Client: What surface does the binder cover on this target, the gamma subunit of bacterial urease?

Target: MILNPIEKEKLFLFMAGELAKQRKEKGLKLNYPEAAAILSCFILEGAREGKSVATLMKEGKHVLTADDVMEGIPEMLDHIQVEATFPDGTKLVTIHDPIQ

Starting binder: NNFSKKVKKRIKRLLDEMKDVAVDLAFKTDDKKLVFGFVDIIMSGLSILQQGPSSPKDIKALRERKELLKALRKDHPRAAELYEELKKVVLNN

Folding the sequences together gives this model.
């Protein structure tokens, strides 16, 4: 099976998101790319489900708390920006201060 | 505490190739521990790239995966080569 670079990046992101979710559920503190992977997967799945950008921006702030991540990560991850495919087209989703 | 610009570029290129190899590995084996172990190494490398060499948990994770490396050498020699190269670049800088 041959995947283009975008398809490979999304599949890797899915695997990374699953690993990070399992770690969060075990009570382990997440590092930067683990937190980013969970947030990115949330945006991508929500867009595919037809949630609006406004809904994703609001709900995205409740995906992770400061207690879920290592010290310093909330400040380091001061925004996340994901280009996602919605039923009506591709849109850029930016969530500011996603970890509280 | 920080890597040089040249070292960061090399780490990033290694990690980008490792992401592609992780996808290839996932399609070639049913061993989920092997696949997620290799993904875990990539995630540690990405964290180190973002935060620099002062991430002791990620450095330790990178150094201590001997059984993973042994299994990778058997099942996906290129993945093992990339993991070893990442270790060399990170630990020697």

Consultant: A largely hydrophobic, helical patch. The binder's first helix lies over target Leu11 and Phe12, its second runs from Met15 and Leu19 across to Pro33 and Tyr32, and its third reaches Asn31. Charged target residues, including Glu9, Arg23 and Glu34, border the patch. All structures and binding outcomes here are computational estimates, and none has been measured.

Client: Does Ser47 to Arg, in the second helix, make the binder stickier?

Consultant: No, it is predicted to be far less sticky. Arginine touches target Asn31 and Pro33 just as serine does, but binder Ala22 loses target Phe12 and binder Gln50 loses target Met76. The long, charged side chain may fit poorly enough to shift the binder.

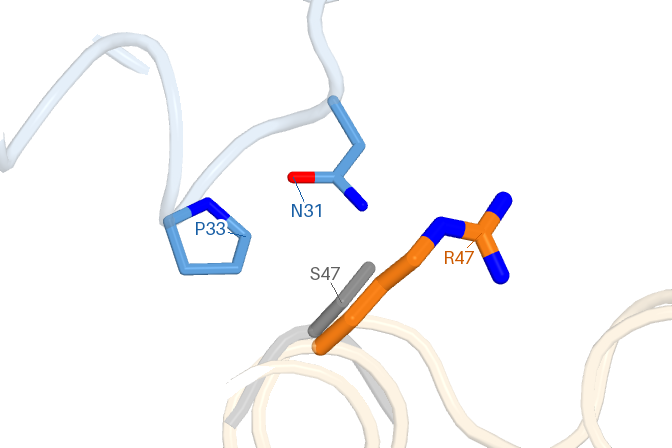
Ser47 to Arg beside target Asn31 and Pro33, with the old side chain gray, the new one orange and target residues blue. Here and below, any dashes link polar atoms that lie close in one sampled model; only those that persist from model to model count as bonds in the text.

Client: Would it bind better or worse after Ala26 to Met, in the first helix?

Consultant: Neither, the prediction is similar. Alanine only grazes target Met15, while methionine rests against both Met15 and Leu11. That extra hydrophobic contact brings no evident benefit.

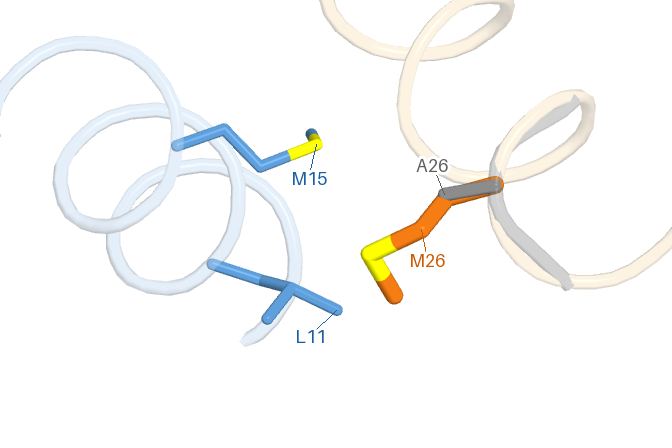
Ala26 to Met with target Leu11 and Met15.

Client: How is binding affected by Lys19 to Pro, in the same helix?

Consultant: Negatively, in the model. Proline keeps lysine's contact with target Phe12 but gives up the salt bridge to target Glu9. Lacking a backbone amide hydrogen, it may also strain the helix.

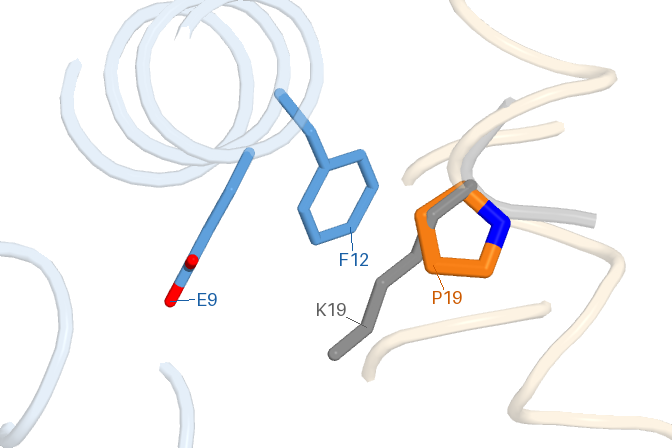
Lys19 to Pro with target Glu9 and Phe12.

Client: Is binding preserved in the Lys19 to Met variant?

Consultant: No, predicted binding is reduced. Methionine also touches target Phe12 without pairing with Glu9, and binder Phe36 loses target Leu19. Since methionine suits helices, the missing positive charge is a likelier shared explanation than helix strain.

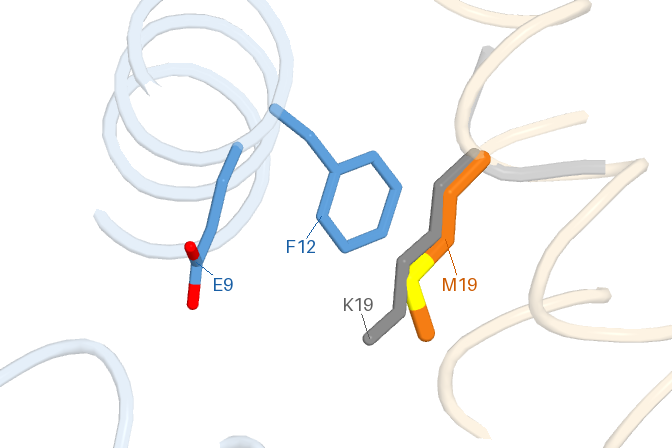
Lys19 to Met with target Glu9 and Phe12.

Client: Is Ala22 to Ile predicted to improve on the parent, the best design so far?

Consultant: No, it is a step backward. This first-helix alanine sits against target Phe12, whereas isoleucine meets Met15. Binder Val23 and Val39 also lose Phe12, though Leu46 gains it. The branched side chain seems to disturb the fit around that ring.

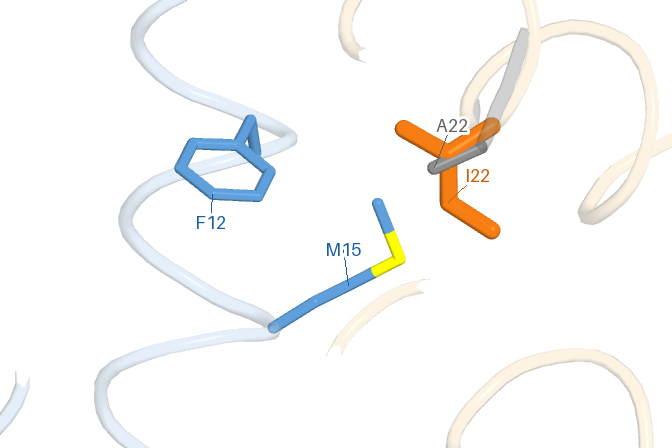
Ala22 to Ile with target Phe12 and Met15.

Client: Does Gln50 to Met, in the second helix, make the binder stickier?

Consultant: No, it is modelled as about equally sticky. Glutamine contacts target Tyr32 and Met76, and methionine retains only Tyr32. Neither the amide nor the Met76 contact appears essential.

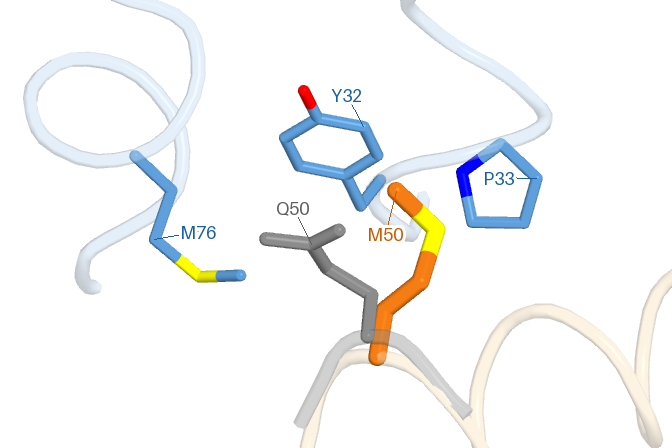
Gln50 to Met with target Tyr32, Pro33 and Met76.

Client: Would binding be better or worse after Lys19 to His?

Consultant: Worse, the model suggests. Histidine touches target Glu9 and Phe12, but it is shorter than lysine, mostly uncharged, and forms no salt bridge. Binder Val23 also loses target Phe12. Simply touching Glu9 seems a poor substitute for charge pairing.

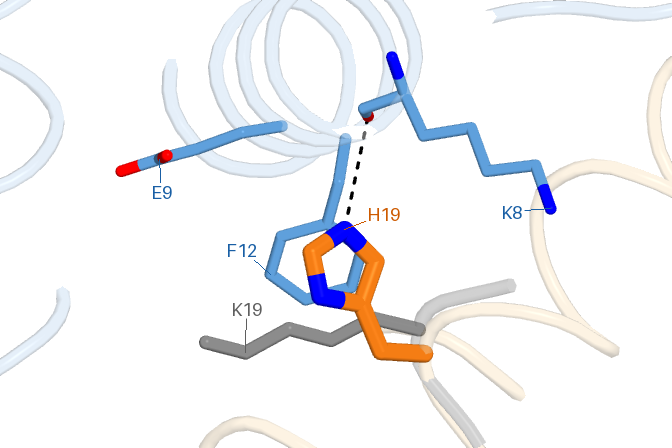
Lys19 to His with target Lys8, Glu9 and Phe12.

Client: How is binding affected by Gln50 to Leu?

Consultant: It isn't really, according to the prediction. Like methionine, leucine keeps target Tyr32 and drops Met76, so this position appears to accept polar and hydrophobic side chains alike.

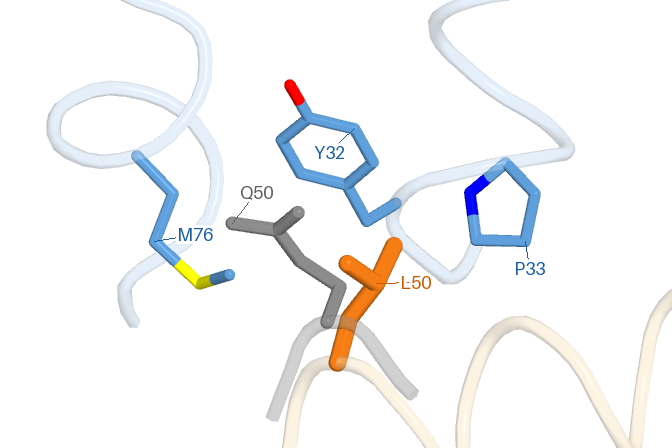
Gln50 to Leu with target Tyr32, Pro33 and Met76.

Client: Is binding preserved with Asp58 to Phe, in the third helix?

Consultant: No, it is expected to weaken. Aspartate hydrogen-bonds to target Asn31, which a phenyl ring cannot replicate, and phenylalanine finds no stable partner on the target. Binder Gln50 loses target Met76 too, but that was tolerated earlier, so the hydrogen bond is the likelier cost.

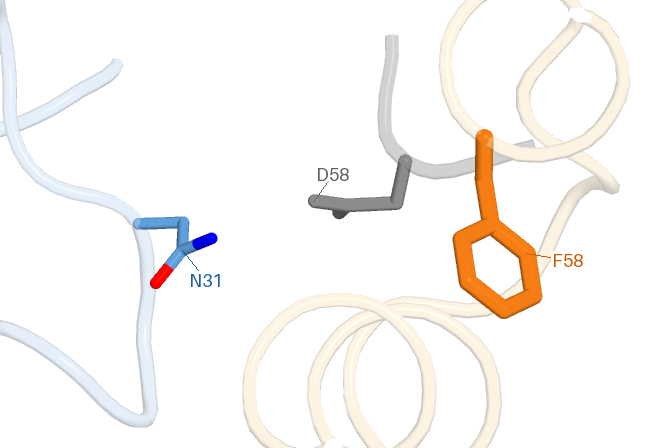
Asp58 to Phe with target Asn31.

Client: Would Phe36 to Asn, in the second helix, improve on the parent?

Consultant: No, the two are predicted to be roughly equal. The ring spans target Met15, Glu18 and Leu19, while the small, polar asparagine reaches only Leu19. Binder Val39 also replaces Asp40 against that leucine. Despite its broad contact, the ring seems dispensable.

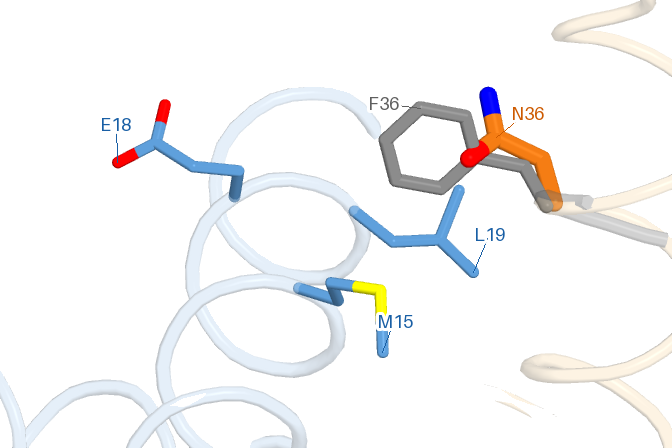
Phe36 to Asn with target Met15, Glu18 and Leu19.

Client: Does Leu46 to Phe, further along that helix, make it stickier?

Consultant: No, computed stickiness is about the same. Both side chains offer a hydrophobic surface to target Pro33, and the larger one finds no additional partner.

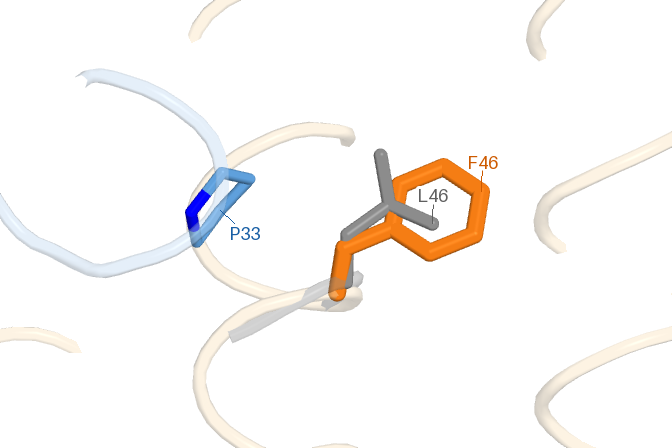
Leu46 to Phe with target Pro33.

Client: Better or worse after Gln51 to Glu, also in the second helix?

Consultant: Neither, it should be similar by the model's estimate. Glutamate has nearly glutamine's shape and keeps its contact with target Met76, so the added charge appears tolerated.

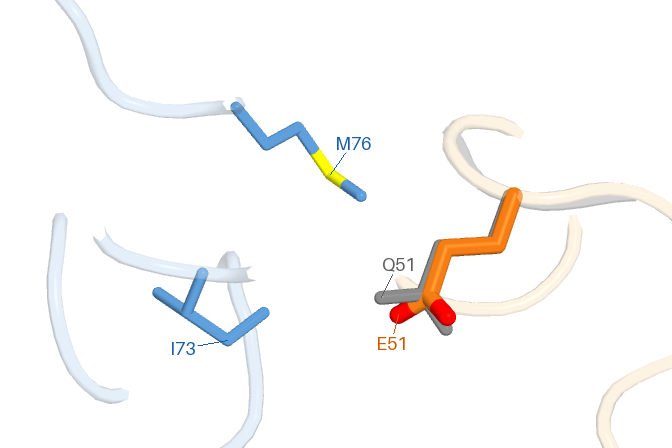
Gln51 to Glu with target Ile73 and Met76.

Client: What does Val23 to Met, in the first helix, do to binding?

Consultant: It harms predicted binding greatly. Valine nestles against target Leu11 and Phe12. With methionine, the model cannot place the binder reliably, so there are no new contacts to interpret. A longer side chain may simply not fit.

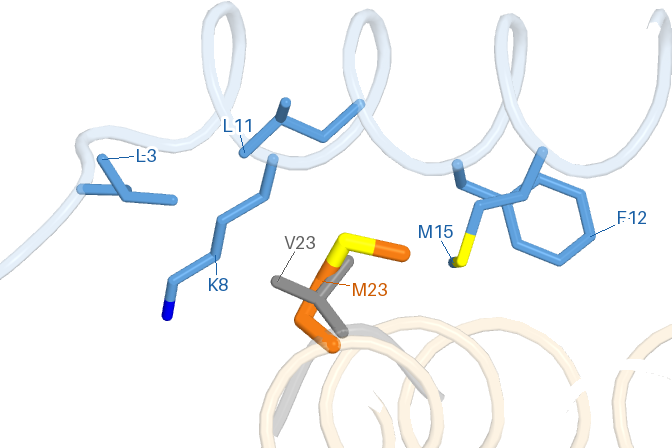
Val23 to Met with target Leu3, Lys8, Leu11, Phe12 and Met15.

Client: Is binding preserved in the Leu46 to Glu variant?

Consultant: No, the model has it reduced. Glutamate still touches target Pro33, but binder Lys19 loses its salt bridge to target Glu9, and binder Phe36 loses target Leu19. Given that phenylalanine is tolerated, the trouble is plausibly a charge on a hydrophobic spot.

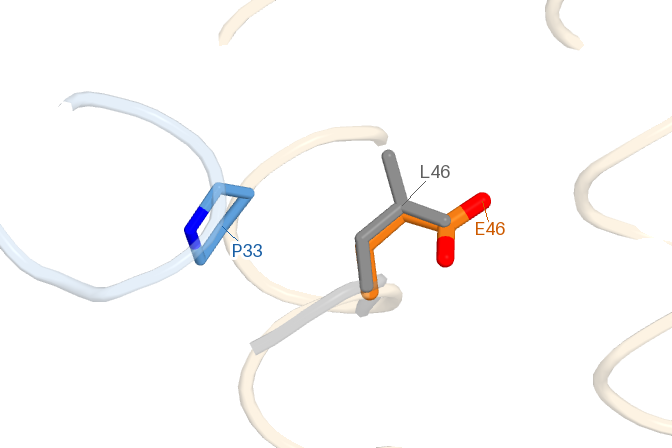
Leu46 to Glu with target Pro33.

Client: Is Ala26 to Glu predicted to improve on the parent?

Consultant: Yes, it is an improvement, and this variant becomes the parent. Glutamate lies against target Met15, which alanine only brushes, and binder Phe27 gains target Leu3. Yet methionine also reaches Met15, and the Leu3 contact appears in variants that fare no better, so the contacts don't explain the gain.

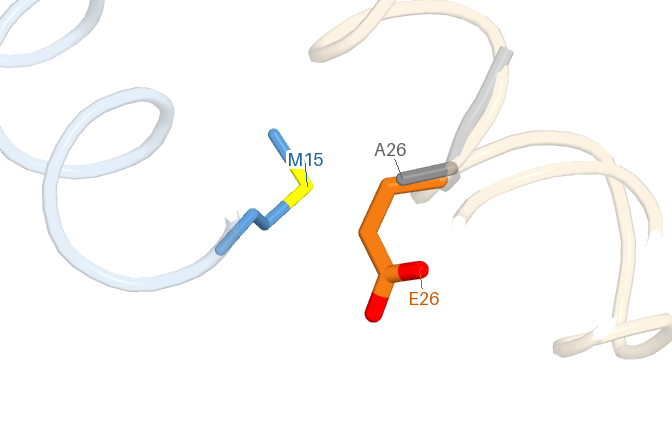
Ala26 to Glu with target Met15.

Client: With Glu26 in place, does neighboring Phe27 to Lys make the binder stickier?

Consultant: No, it is predicted to be less sticky. The ring covers target Leu3 and Leu11, while lysine only skims Leu3. A flexible, charged side chain is probably a poor cover for these leucines.

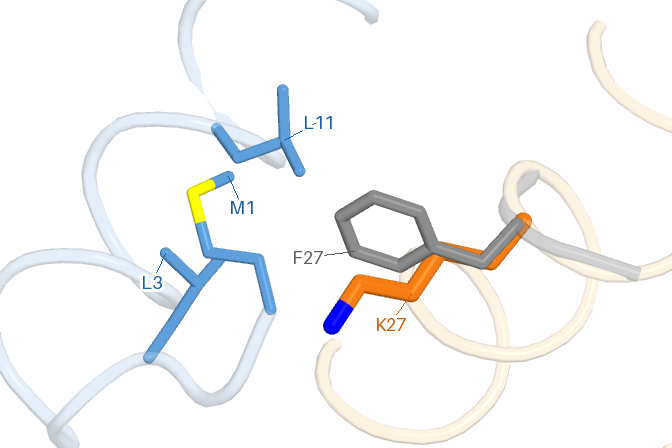
Phe27 to Lys with target Met1, Leu3 and Leu11.

Client: Would it bind better or worse after Ser47 to Thr?

Consultant: Far worse, by the prediction. Threonine keeps target Pro33 but loses Asn31, and binder Asp58 loses its hydrogen bond to Asn31 as well. Together with the arginine result, this suggests a space too tight for even an added methyl group.

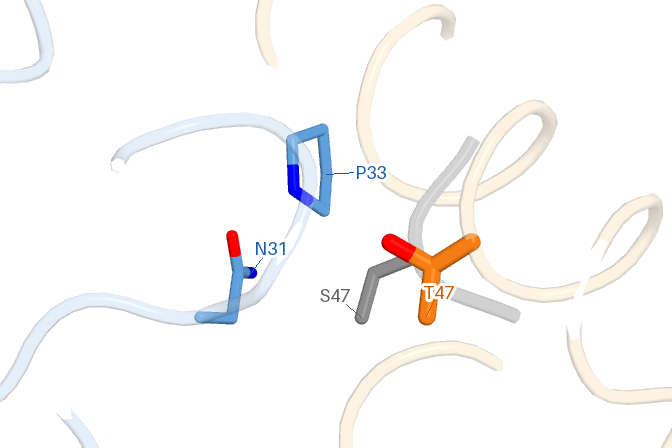
Ser47 to Thr with target Asn31 and Pro33.

Client: How is binding affected by Asp40 to His, in the second helix?

Consultant: Positively, in the model, so this mutation is kept. Aspartate touches target Leu19 and forms a salt bridge with target Arg23, but also sits near the negative Glu34. Histidine rests against Arg23, while binder Val39 picks up target Leu19. Relieving the repulsion may outweigh losing the salt bridge.

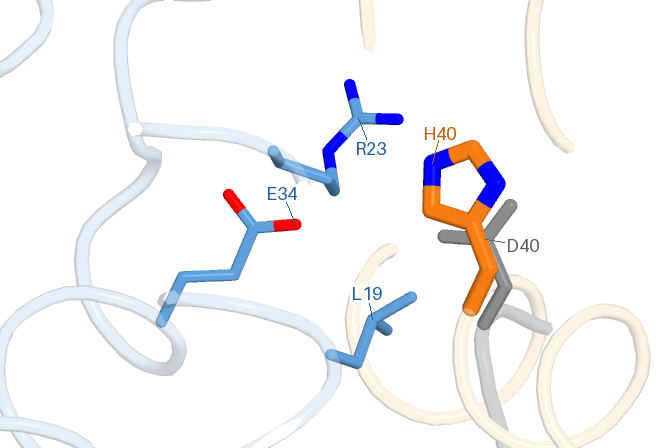
Asp40 to His with target Leu19, Arg23 and Glu34.

Client: Which design is best overall?

Consultant: The one combining Ala26 to Glu with Asp40 to His. It is predicted to bind far better than the starting design, with a confidently modelled interface.

Final binder: NNFSKKVKKRIKRLLDEMKDVAVDLEFKTDDKKLVFGFVHIIMSGLSILQQGPSSPKDIKALRERKELLKALRKDHPRAAELYEELKKVVLNN

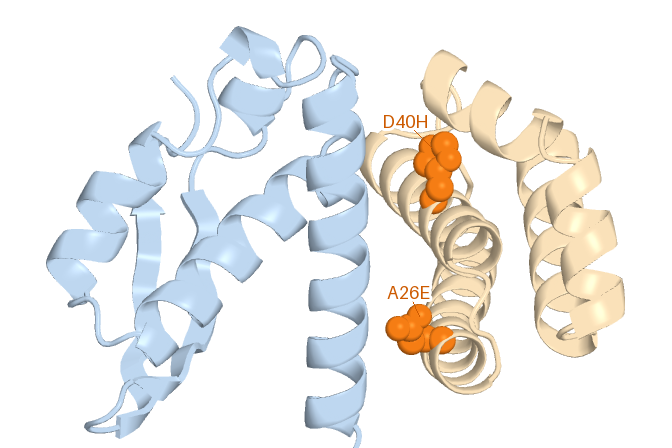
The final complex, with the target pale blue, the binder pale orange and the side chains that differ from the start as orange spheres.

Client: So what does this target want from a binder?

Consultant: The predictions favor a close hydrophobic fit around target Leu11 and Phe12, with small Ala22, compact Val23 and aromatic Phe27 on the binder. Binder Val39, Ile42 and Met43 also surround Phe12, though their importance is untested. Near target Asn31 and Pro33, the preference is for tiny Ser47, hydrogen-bonding Asp58 and a hydrophobic residue at binder position 46.

Elsewhere on the binder, the predictions favor glutamate at 26 and histidine at 40, where aspartate sits close to target Glu34. Lysine is preferred at 19, although its salt bridge is absent from the final model, so the reason remains uncertain. Positions 36, 50 and 51 tolerate the substitutions tried. The changes to avoid are replacing Lys19 or Asp58, putting charge at 27 or 46, and adding bulk at 22 or, above all, at 23 and 47.